The target was 5'-methylthioadenosine/S-adenosylhomocysteine nucleosidase from Sphingomicrobium, and the binder was a minibinder of 65 residues.

Target sequence: MPKIGIVTGLLEEADAFRPGVGRIRREMPFYFREDEDFMLACAGIGKVNGSMAASTLVSRGCDLLVSMGSAGRIGKGEDQAYWLGGAYQHDYGACRREEFVAFRAGSLPFGEPDRQPFLPIDNPGLDLPTATIITGDCFIEDEGRAGAMSLDFDAELVDMETGAVAQVAAMHNIGWAGVRAVSDGANEDGANEFKTQLLNAARMAASQVDKMVQLLQRV

Starting binder sequence: GLTPEEKKMIEYLHSQLREAAVNGDKEKARKVIKEIREYVKDMEEEDRKDAEILIEMYEERYKIN

Structure prediction before any mutation:
Amino acid sequence: MPKIGIVTGLLEEADAFRPGVGRIRREMPFYFREDEDFMLACAGIGKVNGSMAASTLVSRGCDLLVSMGSAGRIGKGEDQAYWLGGAYQHDYGACRREEFVAFRAGSLPFGEPDRQPFLPIDNPGLDLPTATIITGDCFIEDEGRAGAMSLDFDAELVDMETGAVAQVAAMHNIGWAGVRAVSDGANEDGANEFKTQLLNAARMAASQVDKMVQLLQRV
Amino acid sequence: GLTPEEKKMIEYLHSQLREAAVNGDKEKARKVIKEIREYVKDMEEEDRKDAEILIEMYEERYKIN
Repeated sequence: MPKIGIVTGLLEEADAFRPGVGRIRREMPFYFREDEDFMLACAGIGKVNGSMAASTLVSRGCDLLVSMGSAGRIGKGEDQAYWLGGAYQHDYGACRREEFVAFRAGSLPFGEPDRQPFLPIDNPGLDLPTATIITGDCFIEDEGRAGAMSLDFDAELVDMETGAVAQVAAMHNIGWAGVRAVSDGANEDGANEFKTQLLNAARMAASQVDKMVQLLQRV
Repeated sequence: GLTPEEKKMIEYLHSQLREAAVNGDKEKARKVIKEIREYVKDMEEEDRKDAEILIEMYEERYKIN
């Protein structure tokens, strides 16, 4: 049975998962929590913080990483929460004269475009639709840009950590999973929508991750 | 470690704290903090410390004094 390591960008996302349960530590820069069937680390938003949290969980014996929290919607779906079917980093690649060309994060970004998603483990039985997520170190507040990114990557969701968590898993040759709930439409009102919807999105994602942990412990 | 019943109560109380804090209801947040402290007061030192660490994080993040 895998030792499950949960990564979130925000305390509110972390604390939606079995609130207050486990040994709790403030181990700068982390909010860290551990019980018999999980470890959880929150180091802040963004790819750097997400990768630090993910790498720490691996070094402490986790062999499955889970990205949990909220996401912006860039596609046209109507579901509130998603199992993640693949992750890209939309801001990793080559800056060329008239365009940015995305590459698989960690590869040499030379020549012809060559990107591949980081693929997660199979859904262990959660009743969720599947979505592709793209990750970058920016909060998207432009509907036009969001739509273009959705078409380019065939992606429903955008966030700031998942692609980094997935990259860390790949570098260590372990599995990853992710559940993200929609907090905003990645448009001009996105920051206000995010503030309004954060608690609900965090609760929805954490509820599904809790179910996933229970399903994986039964095997 | 906590019993299943204690875990459920801890989850409930911390959920109430999280909701109050995020919604800016500092008076309710302070009331829930007192409830958490009362609930854990007779528990093992490690369990009490876990509650205090999380309370302190909320107090700092949301300016609950």

No binding experiment was performed: the structures were computed, and every effect on affinity described here is a model's prediction.

The first trial made p.Arg18Lys/p.Glu46Asp in the starting design. Binder Arg18, on helix 1, had packed on target Asp15, Ala16 and Leu199, and binder Glu46, on helix 3, had formed a salt bridge with target Arg23. Predicted affinity fell sharply, so the starting design remained the working design. Lys18 gained a salt bridge with target Asp15 but lost Ala16, while Asp46 kept its salt bridge. Elsewhere, binder Lys7 and Ile10 lost their contacts with the target. Both charges were preserved, so the shorter side chains may have been at fault, though the two changes were not separated.

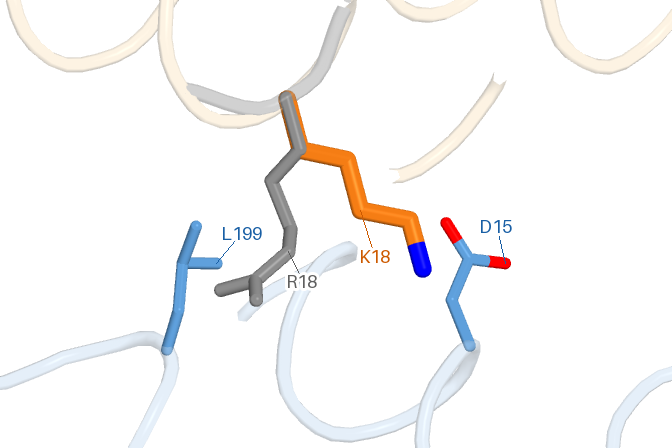
p.Arg18Lys near target Asp15 and Leu199, with the old side chain in gray, the new one in orange, the target's residues in blue, and the old binder laid onto the new pose. These views use one predicted model apiece and draw its polar contacts as dashes; the text goes by what most predictions agree on, which may be fewer bonds.

The second trial was p.Lys7Arg/p.Glu60Asp. Binder Lys7, on helix 1, had packed on target Val21 and formed a salt bridge with target Asp35; binder Glu60, on helix 3, had formed one with target Arg26. The pair came out far behind in the prediction, and the working design stood. The model could not place either new side chain reliably against the target, so the contacts offered no explanation; both charges had been kept.

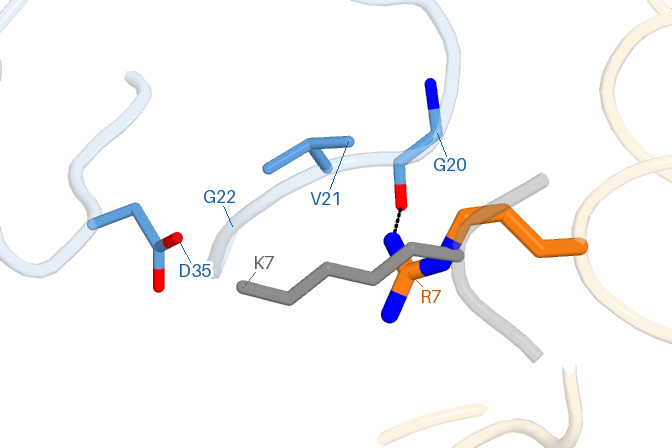
p.Lys7Arg, shown with target Gly20, Val21, Gly22 and Asp35.

Next came p.Lys7Ala/p.Glu11Trp. Lys7 had the contacts just described, and binder Glu11, on helix 1, had packed on target Arg18, Pro19 and Val21. The predicted effect was strongly negative, and the pair was not carried forward. Ala7 held no lasting contact with the target, and Trp11 packed on target Asp15 and Pro19 instead. Binder Ile10 and His14 also lost their contacts with target Gly20. Uncharged alanine could not replace the salt bridge to Asp35, which probably contributed.

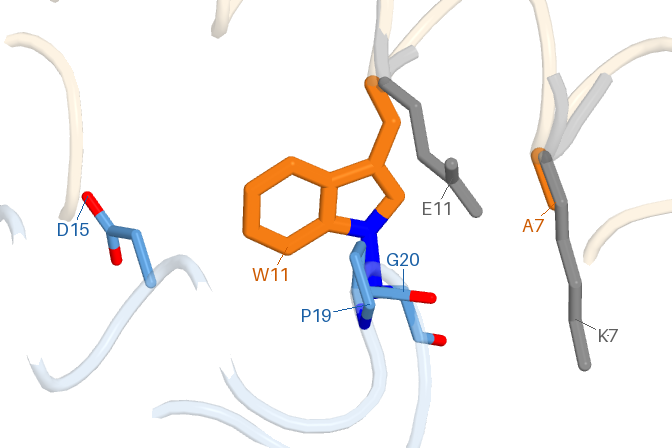
p.Lys7Ala and p.Glu11Trp near target Asp15, Pro19 and Gly20, with the old binder laid onto the new pose.

The fourth trial, p.Glu11Met/p.Arg18Leu, replaced two charged side chains on helix 1. Glu11 had packed on target Arg18, Pro19 and Val21, and binder Arg18 on target Asp15, Ala16 and Leu199. Predicted affinity rose by a large margin, and this became the working design. Met11 kept the contacts of Glu11, and Leu18 kept those of Arg18 while adding target Glu12. Binder Ser15 gained hydrogen bonds to target Arg203 and packing on Pro19. Nonpolar leucine probably suited Ala16 and Leu199, but the share owed to each change was unknown.

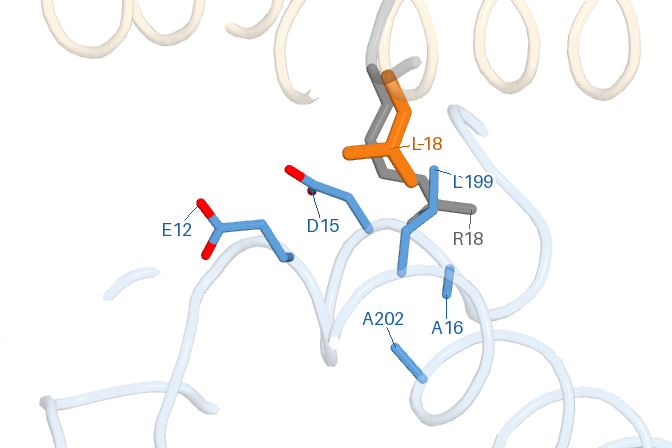
p.Arg18Leu among target Glu12, Asp15, Ala16, Leu199 and Ala202.

In the fifth trial, p.Leu18Phe/p.Arg61Ala, the new Leu18 was changed along with binder Arg61 on helix 3, which had packed on target Leu11 and formed a salt bridge with target Glu12. The result was far behind in the prediction, and the working design was kept. Phe18 still met target Glu12 and Leu199 but lost Asp15 and Ala16; Ala61 made only marginal contact with Leu11. The bulkier ring may have fitted poorly, although the lost salt bridge could equally have mattered.

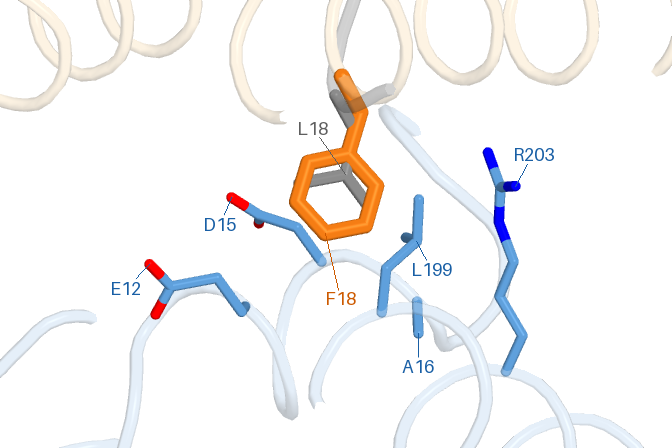
p.Leu18Phe beside target Glu12, Asp15, Ala16, Leu199 and Arg203.

The sixth trial was p.Ile10Lys/p.Glu19Trp, both on helix 1. Binder Ile10 had packed on target Gly20, while binder Glu19 had packed on target Leu199 and formed a salt bridge with target Arg203. Predicted affinity fell, and neither change was retained. Lys10 formed a hydrogen bond to the backbone of Gly20, and Trp19 still packed on Leu199. Tryptophan, being uncharged, could not keep the salt bridge with Arg203, a plausible cause of the loss.

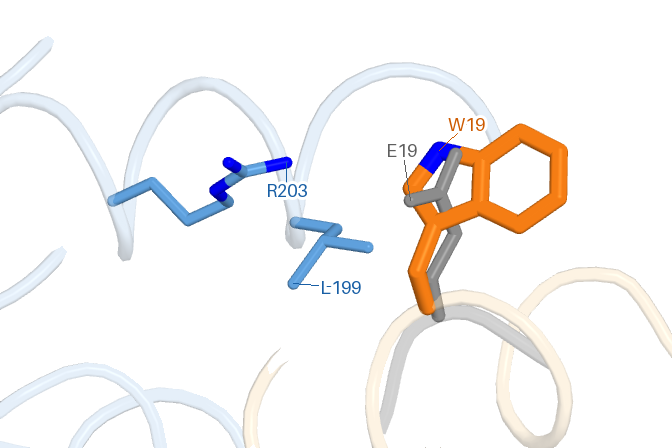
p.Glu19Trp with target Leu199 and Arg203.

Three changes were joined in the seventh trial, p.His14Phe/p.Leu54Gln/p.Arg61Tyr. Binder His14, on helix 1, had packed on target Pro19 and Gly20; on helix 3, Leu54 had packed on target Ile24, and Arg61 had its contacts with Leu11 and Glu12. The triple change came out ahead in the prediction and became the working design. Phe14 kept the contacts of His14. Gln54 added hydrogen bonds to the backbone of target Gly20 and Gly22, and Tyr61 packed on Leu11 and Glu12 with a hydrogen bond to Glu12. The new polar contacts may have helped, but no single change could be credited.

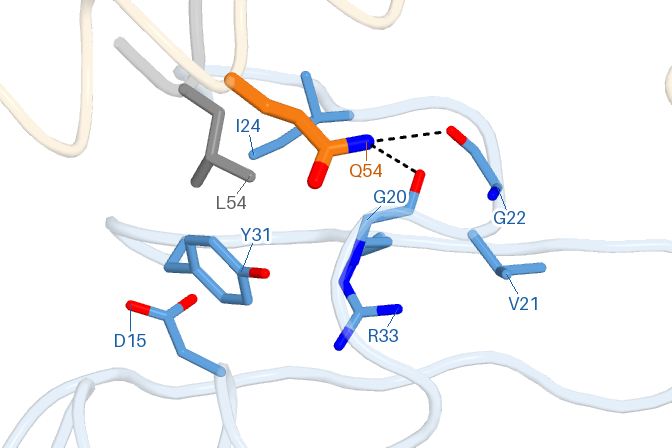
p.Leu54Gln, drawn with target Asp15, Gly20, Val21, Gly22, Ile24, Tyr31 and Arg33.

The eighth trial, p.Leu18Asn/p.Tyr61His, altered Leu18, then packed on target Asp15, Ala16 and Leu199, and Tyr61, with the contacts just given. The predicted effect was heavily negative, leaving the working design in place. Asn18 made only slight contact with Asp15 and Arg203, and His61 kept its hydrogen bond to Glu12 but not its packing. Polar asparagine was probably a poor partner for nonpolar Leu199.

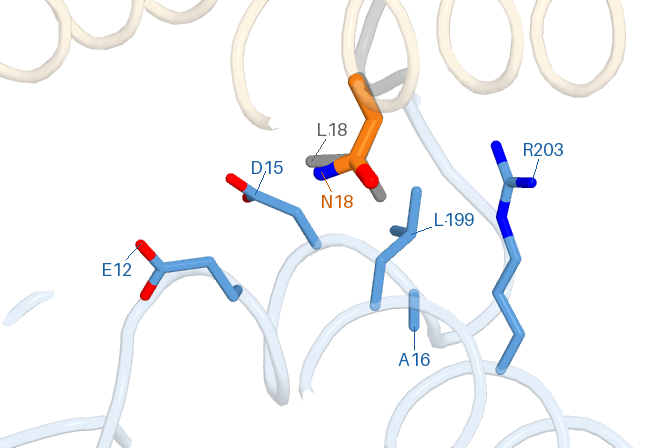
p.Leu18Asn near target Glu12, Asp15, Ala16, Leu199 and Arg203.

The ninth trial was p.Lys7Arg/p.Glu19Lys/p.Tyr61Phe. Lys7 had packed on target Val21 and formed salt bridges with target Asp35 and Glu36; Glu19 still engaged Leu199 and Arg203, and Tyr61 still engaged Leu11 and Glu12. The combination came out behind in the prediction and was dropped. Arg7 kept Val21 and Asp35 but lost Glu36 and lay near the like charge of target Arg18. Lys19 kept only Leu199, and Phe61 only Leu11. Each change had cost a polar or charged contact, which together may explain the fall.

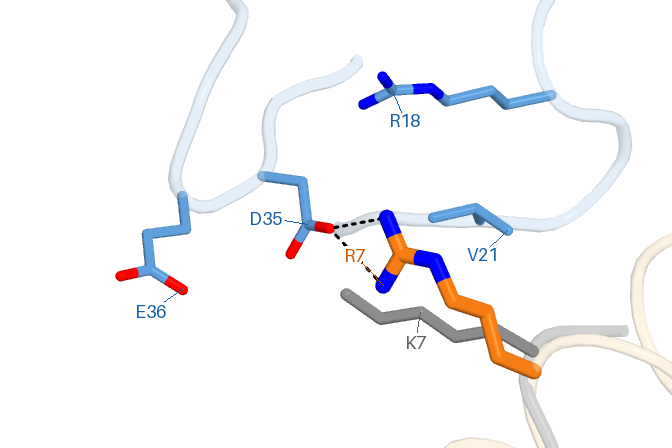
p.Lys7Arg with target Arg18, Val21, Asp35 and Glu36.

In the tenth trial, p.Phe14Met/p.Leu18Phe/p.Glu19Ile, all the changes lay on helix 1. Phe14 had packed on target Pro19 and Gly20, Leu18 on Asp15, Ala16 and Leu199, and Glu19 had paired with Arg203 and packed on Leu199. Predicted affinity dropped steeply, and the working design was unchanged. Met14 kept its contacts, Phe18 again met Glu12 and Leu199 without Asp15 or Ala16, and Ile19 made only faint contact. Isoleucine could not form the salt bridge, a likely part of the loss.

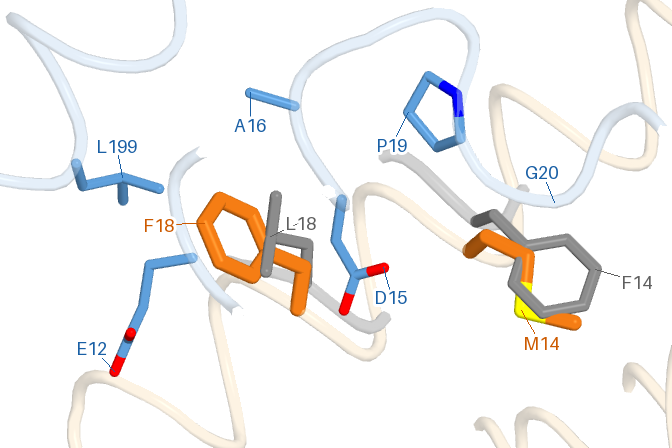
p.Leu18Phe and p.Phe14Met around target Glu12, Asp15, Ala16, Pro19, Gly20 and Leu199.

The eleventh trial was p.Met11Gln/p.Gln54Asp. Met11 had packed on target Arg18, Pro19 and Val21, and Gln54 on Gly20 and Ile24, with hydrogen bonds to the backbone of Gly20 and Gly22. The prediction was essentially level, and the working design was retained. Gln11 kept all its contacts; Asp54 kept only Ile24 and sat near the like charge of target Asp15. The contacts did not explain why those losses cost so little.

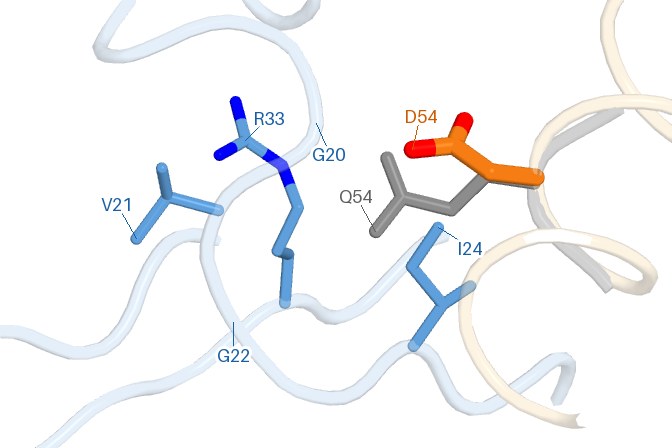
p.Gln54Asp beside target Gly20, Val21, Gly22, Ile24 and Arg33.

The twelfth trial, p.Phe14His/p.Glu19Arg, restored the starting histidine and reversed the charge at position 19. Phe14 had packed on target Pro19 and Gly20, and Glu19 had engaged Leu199 and Arg203. The predicted effect was negative, and the pair was set aside. His14 kept both contacts, whereas Arg19 kept Leu199 but faced target Arg203. Repulsion between these like charges probably contributed.

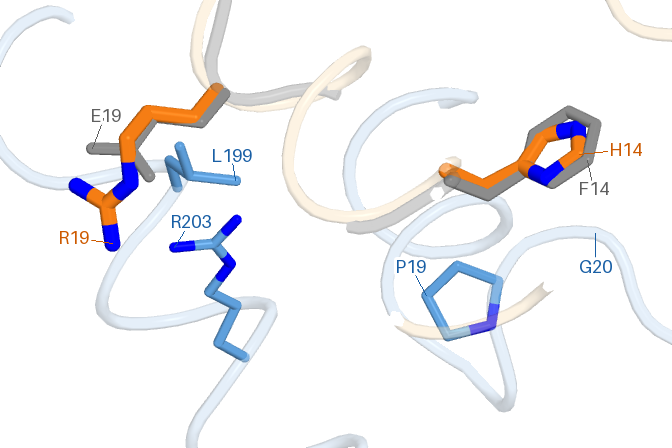
p.Glu19Arg and p.Phe14His near target Pro19, Gly20, Leu199 and Arg203.

The thirteenth trial paired p.Leu18Val/p.Tyr58Phe. Leu18 had packed on target Asp15, Ala16 and Leu199, and binder Tyr58, on helix 3, on target Asp15. Predicted affinity again fell far, and the working design was kept. Val18 made weak contact with Asp15 and Leu199 and none with Ala16, while Phe58 made weak contact with Asp15. Valine, smaller than leucine, may have filled the site less well.

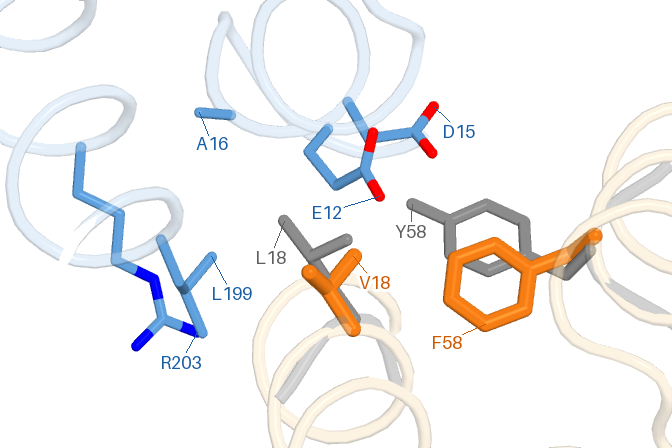
p.Leu18Val and p.Tyr58Phe with target Glu12, Asp15, Ala16, Leu199 and Arg203.

The fourteenth trial was p.Met11Trp/p.Glu19Tyr. Met11 had packed on target Arg18, Pro19 and Val21, and Glu19 had engaged Leu199 and Arg203. The pair came out behind in the prediction and was not adopted. Trp11 kept its contacts, but Tyr19 packed on Arg203 without a salt bridge. Losing the negative charge at position 19 was a plausible cause.

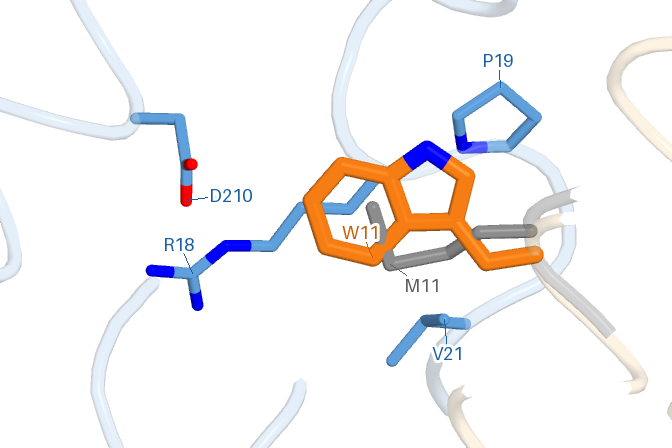
p.Met11Trp with target Arg18, Pro19, Val21 and Asp210.

The fifteenth trial, p.Leu18Ile/p.Val22Asn, changed Leu18, with its packing on target Asp15, Ala16 and Leu199, and binder Val22, which had packed on Leu199 from the same helix. The predicted effect was strongly negative, and the working design stood. Ile18 met Asp15, Pro19 and Leu199 but not Ala16, and Asn22 still packed on Leu199. Isoleucine matches leucine in size and polarity, so its shape may have mattered, unless polar Asn22 was to blame.

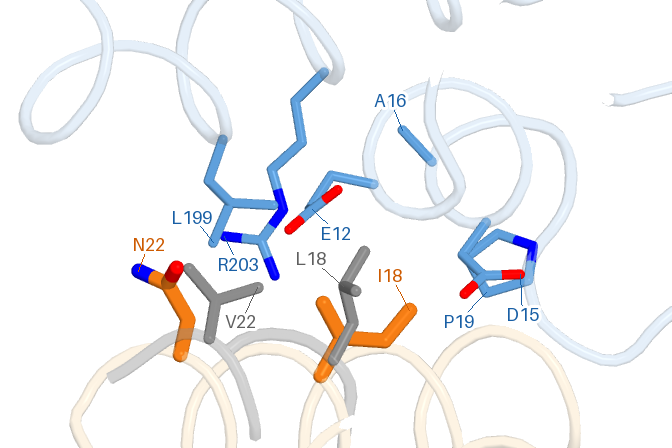
p.Leu18Ile and p.Val22Asn near target Glu12, Asp15, Ala16, Pro19, Leu199 and Arg203.

The sixteenth trial was p.Met57Ile/p.Tyr58Met, on helix 3. Met57 had packed on target Ile24, Arg26 and Tyr31, and Tyr58 on target Asp15. Predicted affinity rose, and the pair entered the working design. Ile57 kept only Tyr31, and Met58 kept Asp15. Nearby, binder Asp47 regained its salt bridge with target Arg23, and Gln54 gained a hydrogen bond to Asp15 while losing Gly20. The new side chains' own contacts did not explain the gain.

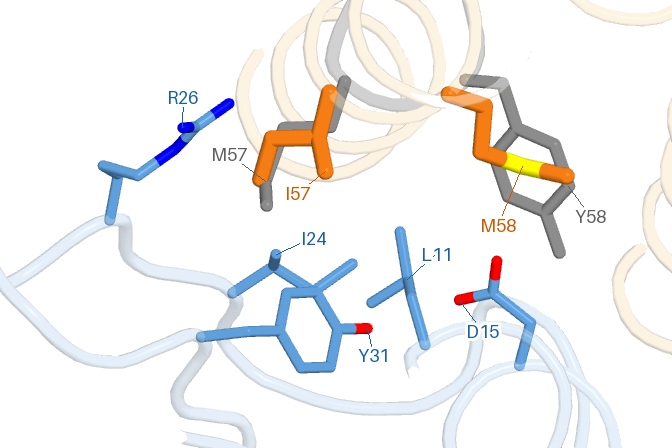
p.Met57Ile and p.Tyr58Met among target Leu11, Asp15, Ile24, Arg26 and Tyr31.

This last working design was the best overall, with a large predicted gain over the start.

Final binder sequence: GLTPEEKKMIMYLFSQLLEAAVNGDKEKARKVIKEIREYVKDMEEEDRKDAEIQIEIMEEYYKIN

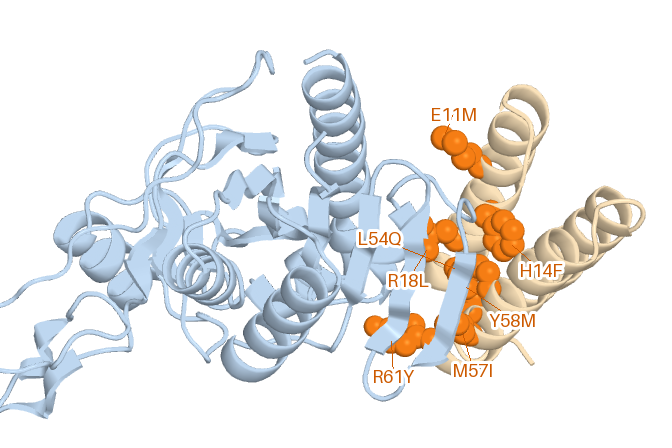
The whole final complex, with the target in pale blue, the binder in pale orange, and side chains that differ from the start as orange spheres.

Taken together, the predictions favored a helix 1 with leucine at position 18, against target Asp15, Ala16 and Leu199. Lysine, phenylalanine, asparagine, valine and isoleucine there all lost Ala16 and fell far behind, though always alongside another change. Glutamate at position 19 was favored for its salt bridge with target Arg203; every replacement lost that bridge and ranked lower, again in combinations. Lysine at position 7 suited target Asp35, and even arginine was no safe substitute. Position 11 accepted methionine or, apparently, glutamine, while tryptophan appeared only in losing pairs. Phenylalanine at position 14 belonged to a favorable set, but its own value was not isolated.

On helix 3, the predictions favored acidic side chains at positions 46, 47 and 50 facing target Arg23, and at position 60 facing Arg26. Tyrosine at position 61 could both pack on Leu11 and Glu12 and hydrogen-bond to Glu12; alanine, histidine and phenylalanine each gave up part of that. Glutamine at 54, isoleucine at 57 and methionine at 58 were favored only as parts of combinations. The features to avoid were positive charge near target Arg203, loss of the charges that paired with the target, and a side chain at position 18 that did not reach Ala16.